Biochemist: The target is an archaeal UPF0033 domain-containing protein: MTTLNVDSRGTACPGPITDLIRAYKKAQNGDLIVLVANDPGAVPDSKAWCERTKNEFVGSKDVESAFEITIRVTGKKA

The starting binder is a nanobody, numbered sequentially along its chain: QVQLVESGGGSVQAGGSLRLSCAASGVTSSLDIMGWFRQAPGKQREFVAAIYLRTGSIYYADSVKGRFTITRDNAKNTMYLQMDSLKPEDTAVYYCNALDFPSAEEVYSYWGQGTQVTVSS

Predicted structure:
């Protein structure tokens, strides 16, 4: 299990999702992606992306004027 | 292929109301998210409100909670933003935005051209 940390602060929608997708391409099932974004829209965007792609939206929290979003990779094919 | 057209912008006195519309055309599959962003002169574009079209979940920026209401007309692929108790700080160009996630490795983002909202004190 690997944690991939993605800092997308300073970008607006859909920039955080583009960064999420870039990390997802490098990930394996069981990995965590931790995405940090200034744009509060990143939370609903990530949740919708997870639903569409069968990945787990673990949750989000506020961290010093940003949003920290945690995703477990579960949608990769072997 | 997807086009977004905003309407309903204009000038209003502080405390007034406006309703923005965003009509989506050219949609051949379901969109995943529709939302509103705004940009004031000299500032970065900021999130205002969004709706998940598949679940109906709605999100608002803290600065507009309780004053703005996002809704949609499912039959018309149209999203609305009711803006009440407007403040001079709400003055900005308001953009409609839509996202579509056709696969785990693809995202398509669509933006309208924007509509000006001006709130005078």
């Amino acid at each position: 299990m690997t944690t991939l940390n993605v800092d997308s602060r300073g970008t607006a929608c859909p920039g955080p999702i583009t960064d999420l997708i870039r990390a997802y391409k490098k990930a394996q099932n069981g990995d965590l992606i931790v995405l940090v974004a200034n744009d509060p829209g990143a939370v609903p965007d990530s949740k919708a992306w997870c639903e569409r792609t069968k990945n787990e939206f673990v949750g989000s929290k506020d961290v010093e004027s940003a949003f920290e979003i945690t995703i477990r990779v579960t949608g990769k094919k072997a | 292929q997807v086009q977004l057209v905003e309407s309903g912008g204009g000038s209003v006195q502080a405390g007034g109301s406006l309703r923005l519309s965003c009509a989506a055309s050219g949609v051949t599959s379901s969109l995943d998210i529709m939302g509103w962003f705004r940009q004031a002169p000299g500032k970065q574009r900021e999130f205002v409100a969004a709706i998940y079209l598949r679940t109906g979940s709605i999100y608002y920026a803290d600065s507009v909670k309780g004053r703005f209401t996002i809704t949609r007309d499912n039959a018309k692929n149209t999203m609305y933003l009711q803006m009440d108790s407007l403040k001079p700080e709400d003055t900005a160009v308001y953009y409609c935005n839509a996202l579509d996630f056709p696969s785990a490795e693809e995202v398509y983002s669509y933006w309208g051209q924007g509509t000006q909202v001006t709130v005078s004190s």

Structural biologist: All structures and changes in binding here are computed predictions, unconfirmed by measurement.

Biochemist: The first design is D32S+R54Y. The binder's D32, in CDR1, forms a salt bridge with the target's R52, while its R54, in CDR2, lies against that same arginine despite their like charges. What happens?

Structural biologist: The pair is expected to reduce affinity, so the starting binder remains the reference. Y54 hydrogen-bonds to the target's R52, but S32 makes no lasting contact and the nanobody binds in a different pose. Losing the salt bridge may outweigh relieving the repulsion.

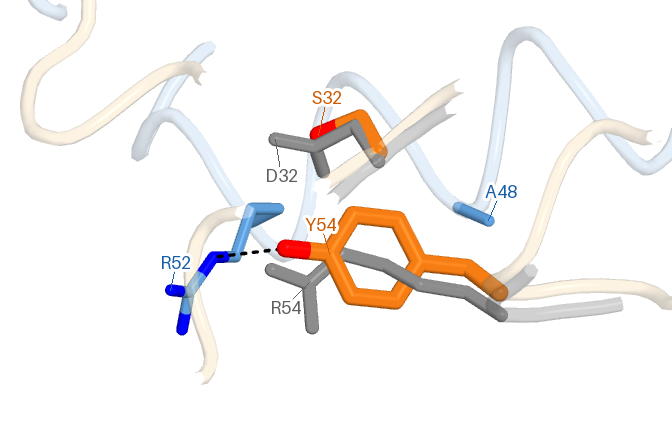
D32S+R54Y near target A48 and R52, with the old binder laid onto the new pose, old side chains gray, new ones orange and target residues blue. The close-ups each come from a single predicted structure, whose polar contacts are dashed; a bond that most other predictions lack is treated as absent in the text.

Biochemist: What about Y59Q+L99Y? Y59 in CDR2 rests on the target's P44 and hydrogen-bonds to its K47, and L99 in CDR3 meets its C13 and D45.

Structural biologist: Affinity is expected to fall. Q59 only grazes the target's C13 and D39, and Y99 lies against its P14 instead. The binder's Y52 and S109 also lose contacts, suggesting a wider loosening of the fit.

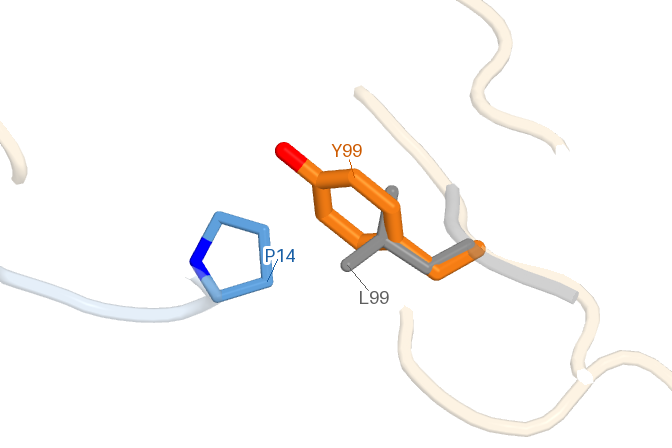
L99Y beside target P14, with the old binder laid onto the new pose.

Biochemist: F101P+P102A alters CDR3. F101 sits against the target's A48, W49 and R52, with a backbone hydrogen bond to R52, which P102 just brushes.

Structural biologist: Predicted affinity is about the same, and the reference stays. The pose changes, with P101 skimming the target's R52 and A102 finding no steady partner. The contacts don't explain why losing the aromatic ring is tolerated.

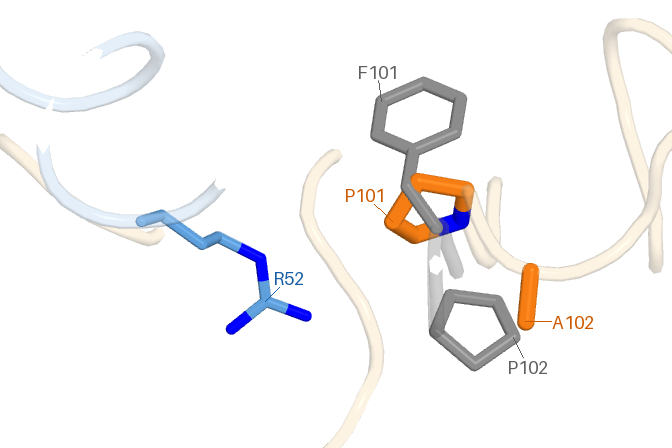
F101P+P102A near target R52, with the old binder laid onto the new pose.

Biochemist: And I33P+E105P? I33 in CDR1 touches the target's A48, and E105 in CDR3 lies along its Y24 and K25.

Structural biologist: That is expected to reduce affinity sharply. No reliable binding arrangement emerges. Proline restricts the backbone and removes an amide hydrogen, so either mutation could distort its loop.

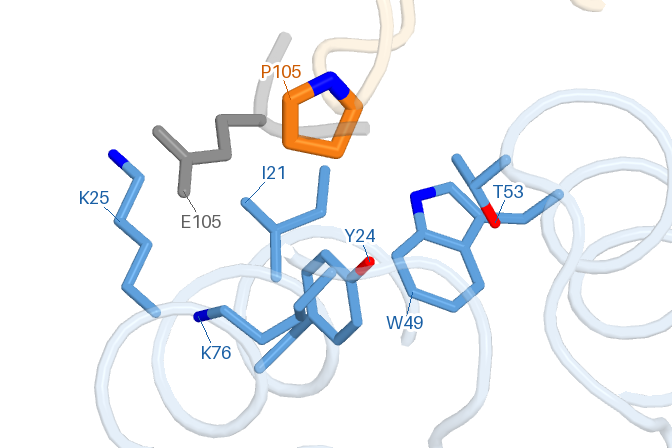
E105P near target Y24, K25 and K76.

Biochemist: V107H changes a CDR3 valine that nestles against the target's I17 and I21. How does it fare?

Structural biologist: A large loss of affinity is expected, and the model cannot place the binder with confidence. The two isoleucines offer a nonpolar surface, which probably suits a compact valine better than a larger, polar ring.

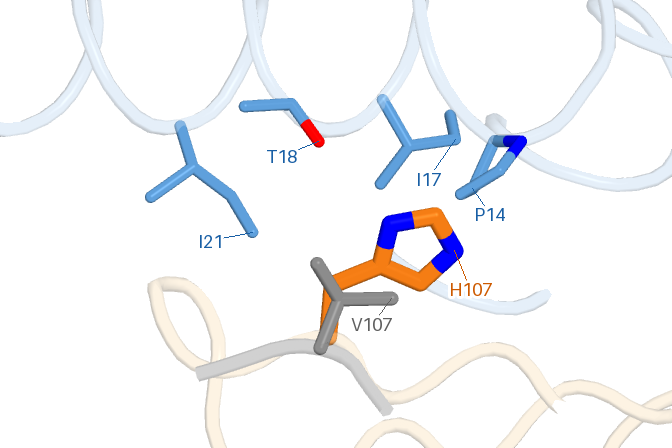
V107H near target I17 and I21, with the variant laid onto the earlier pose.

Biochemist: Take Y59N+F101L. Y59 contacts the target's P44 and K47, and F101 its A48, W49 and R52.

Structural biologist: Here the expected affinity drops steeply, and the pose is uncertain. Both aromatic rings give way to smaller side chains, which may cover the target less well, but I can't divide the loss between them.

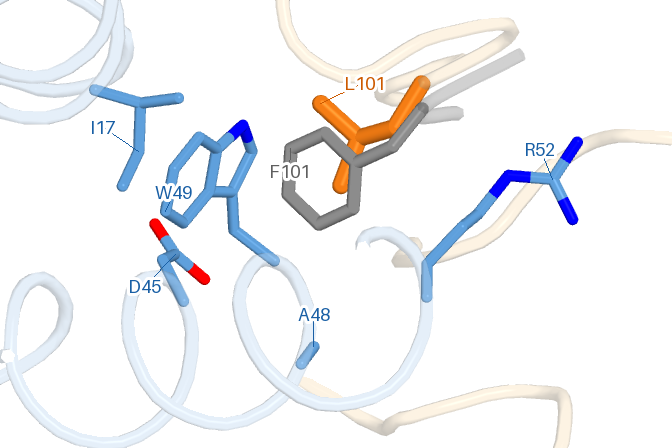
F101L among target I17, A48, W49 and R52.

Biochemist: What does F101W do alone, at that site by the target's A48, W49 and R52?

Structural biologist: It is expected to enhance affinity greatly and becomes the reference. W101 keeps those contacts, including the backbone hydrogen bond, and reaches the target's I17 too. The larger ring plausibly fills the site better in this setting, although the binder's Y52 and Y59 lose hydrogen bonds to the target's P44 and K47, respectively.

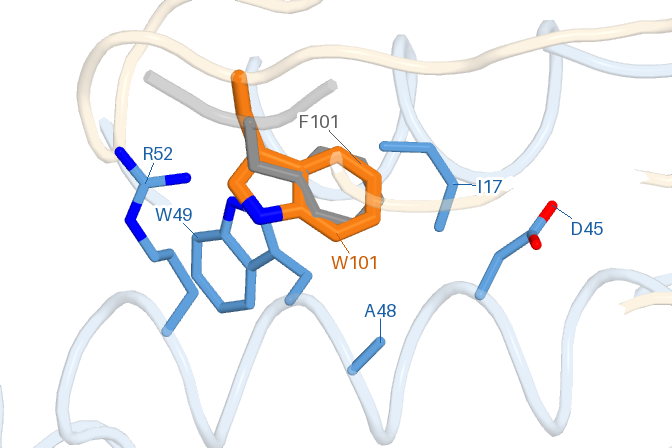
F101W among target I17, A48, W49 and R52.

Biochemist: On that reference comes I33Y+A104W. I33 now touches the target's D45. A104 in CDR3 sits against its Y24 and T53, with a backbone hydrogen bond to its W49.

Structural biologist: These mutations are expected to reduce affinity greatly, leaving no trustworthy model of the complex. Both add bulk, so crowding at either site is a plausible cause.

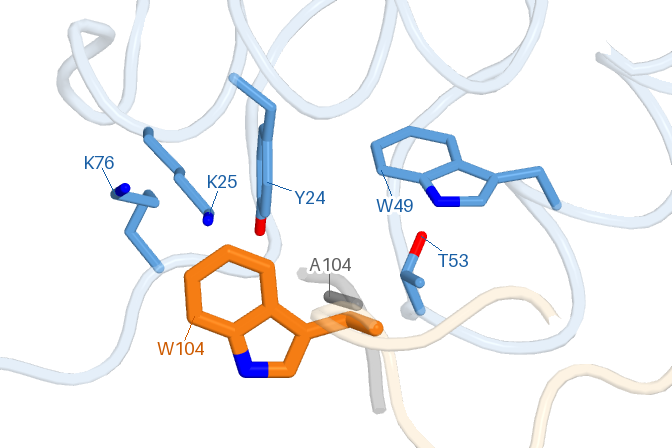
A104W near target Y24, W49 and T53.

Biochemist: L99R+S109R puts two arginines in CDR3, where L99 meets the target's C13 and D45 and S109 touches its P14.

Structural biologist: The prediction is for much weaker binding. R99 forms a salt bridge with the target's D45, R109 hydrogen-bonds to its T18, and both touch its P14. However, the binder's F47, V107 and W111 lose their contacts with the target's P40, I17 and C13, respectively. The new polar bonds apparently don't repay that lost packing.

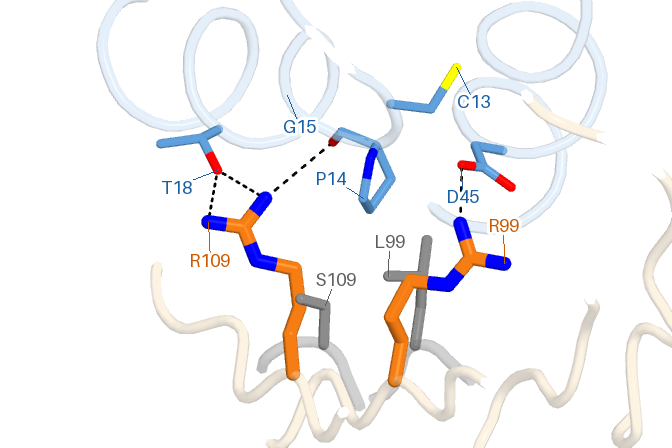
L99R+S109R near target C13, P14, T18 and D45.

Biochemist: How about I33A+W101F? I33 rests against the target's D45, and W101 spans its I17, A48, W49 and R52.

Structural biologist: Together they are expected to enhance affinity, and this design takes over as the reference. A33 has no steady contact, F101 loses the target's I17 and the backbone hydrogen bond, and the binder's E105 loses a salt bridge to the target's K76. Those losses don't explain a gain. Perhaps removing a nonpolar branch beside the charged D45 helps, but I33A isn't made alone.

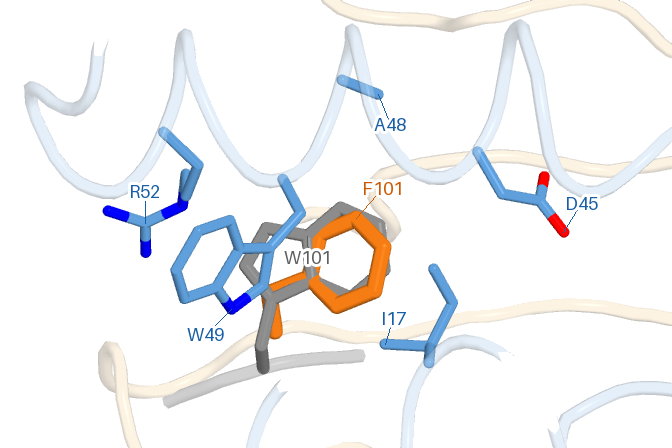
W101F among target I17, D45, A48, W49 and R52.

Biochemist: Then A104L+E106I, in CDR3. A104 fits by the target's Y24, T53 and W49, while E106 only grazes its I21.

Structural biologist: Affinity is expected to suffer badly, with no dependable pose. As with tryptophan, a larger residue at 104 may not fit, though both designs carry a second mutation that could be responsible.

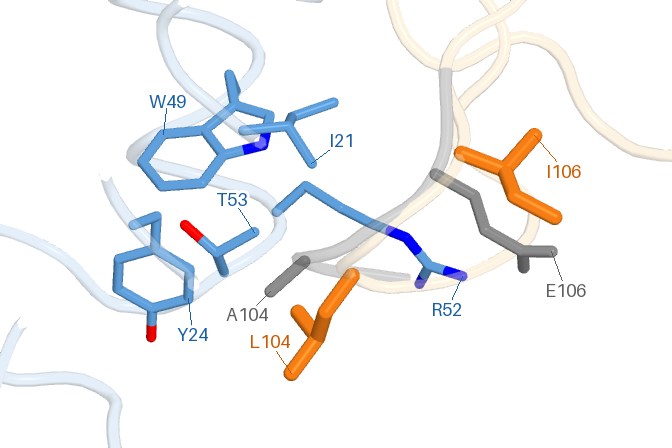
A104L+E106I near target I21, Y24, W49 and T53.

Biochemist: A33R+M34L changes two CDR1 residues, neither in steady contact with the target. What is predicted?

Structural biologist: The pair is expected to enhance affinity and is carried forward as the reference. R33 forms a salt bridge with the target's D45, while L34 stays out of contact. The binder's Y52 gains a hydrogen bond to the backbone of D45, its L99 gains contact with the target's C13, and its F101 recovers the backbone bond to the target's R52. Charge pairing is the likeliest reason, though L34 could help by shaping the loop.

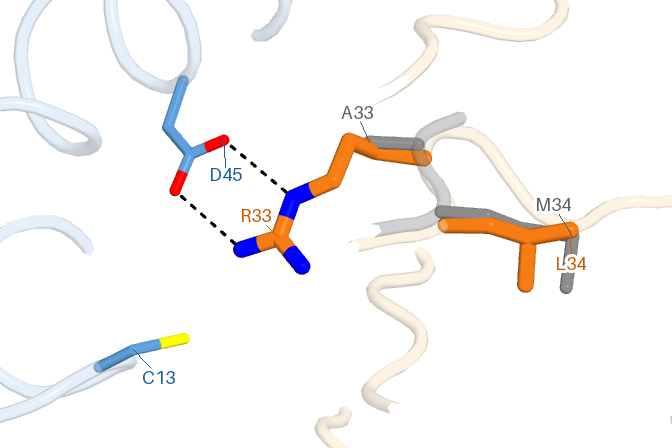
A33R+M34L near target C13 and D45.

Biochemist: What of F101N+S103A? F101 now lies against the target's I17, A48 and W49, with its backbone bonded to R52, and S103 brushes the target's T53.

Structural biologist: Lower affinity is expected. N101 hydrogen-bonds to the target's R52 but gives up the ring's packing, and A103 has no stable contact. The pose shifts, the binder's framework residues F37 and F47 change partners, and its A104 leaves the target's Y24. A small polar side chain probably covers this largely nonpolar patch poorly.

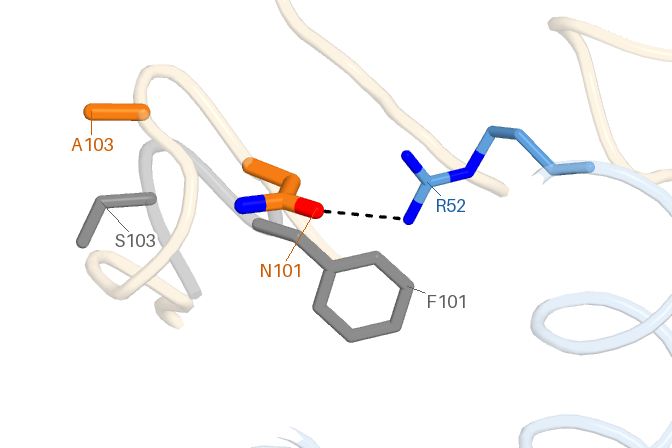
F101N+S103A near target R52, with the old binder laid onto the new pose.

Biochemist: Suppose F101W is made on this reference, where the phenylalanine touches the target's I17, A48 and W49.

Structural biologist: It is expected to leave affinity essentially unchanged, so F101 stays. W101 adds packing against the target's D45 and R52, and the binder's E105 regains its salt bridge to the target's K76, but the backbone hydrogen bonds from binder positions 101 and 104 are lost. Phenylalanine already reaches I17 here, which may leave tryptophan less to offer than before.

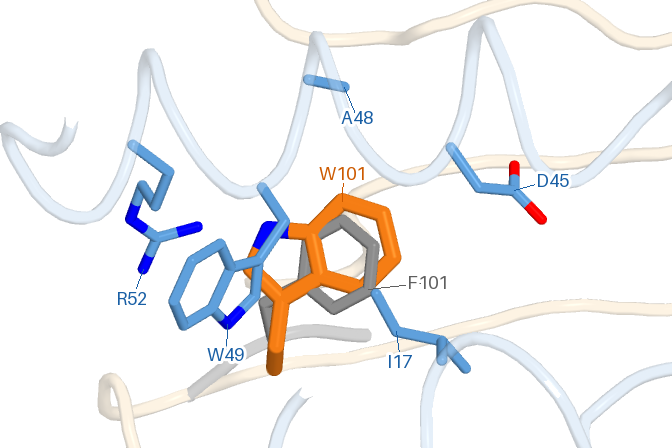
F101W among target I17, D45, A48, W49 and R52.

Biochemist: And L99W+E105L? L99 contacts the target's C13 and D45, and E105 its Y24 and K25.

Structural biologist: That combination is expected to reduce affinity substantially. W99 keeps the target's D45 but trades C13 for I17, L105 keeps both neighbors, and the binder's R33 and F101 even add some packing. The contacts don't account for so large a drop. The bulk at 99 or the loss of negative charge near the target's K25 might.

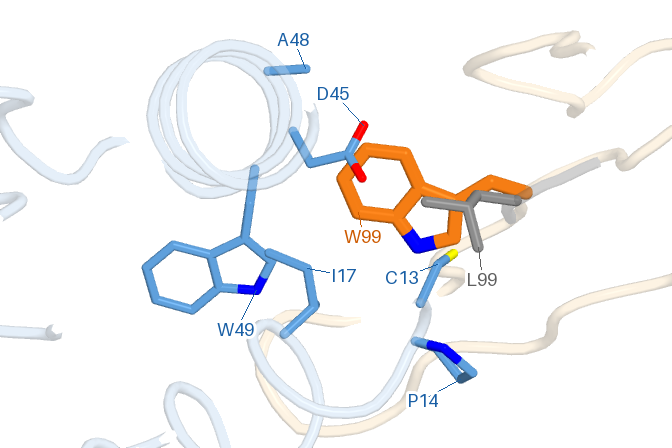
L99W near target C13, I17 and D45.

Biochemist: E105D shortens that same glutamate beside the target's Y24 and K25.

Structural biologist: No real change in affinity is expected, and the reference stands. D105 still touches the target's K25 but no longer its Y24, and the binder's A104 loses its backbone bond to the target's W49. Keeping the charge may matter more than keeping the length.

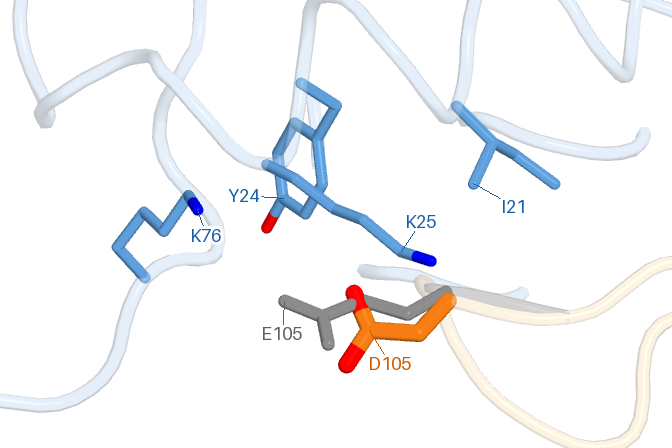
E105D near target Y24, K25 and K76.

Biochemist: Which design is best overall?

Structural biologist: The one carrying I33R+M34L relative to the start, with phenylalanine back at 101. Its modeled interface is confident, and it is expected to enhance affinity greatly over the starting binder.

Its sequence is: QVQLVESGGGSVQAGGSLRLSCAASGVTSSLDRLGWFRQAPGKQREFVAAIYLRTGSIYYADSVKGRFTITRDNAKNTMYLQMDSLKPEDTAVYYCNALDFPSAEEVYSYWGQGTQVTVSS

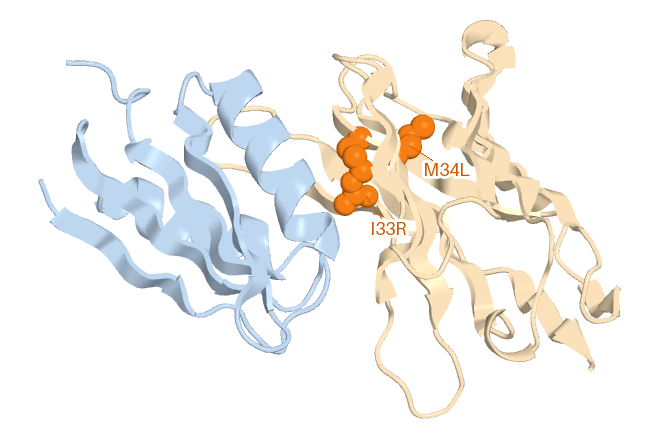
The whole final complex, with the target pale blue, the binder pale orange and the side chains changed by I33R+M34L as orange spheres.

Biochemist: So what does this target want from a binder?

Structural biologist: The predictions favor opposite charges facing the target's D45 and R52, supplied by the binder's R33 and D32. Placement seems to matter, since reaching D45 from position 99 comes with lost packing.

They also favor an aromatic ring at binder position 101, against the target's I17, A48 and W49. Tryptophan's advantage over phenylalanine depends on the surrounding sequence, and the proline design holds level only in a different pose. Nearby, the binder does best with compact nonpolar residues, L99 by the target's C13, A104 by its Y24 and T53, and V107 on its I17 and I21, plus either acidic residue at 105 near its K25. The binder's aromatic F37, F47, Y52, Y59 and W111 complete the interface around the target's C13 and its stretch from P40 to A48.

The predictions argue against histidine at 107. More tentatively, because these mutations come in pairs, they disfavor bulk at 99 or 104, proline at 33 or 105, shrinking Y59, and giving up D32's salt bridge.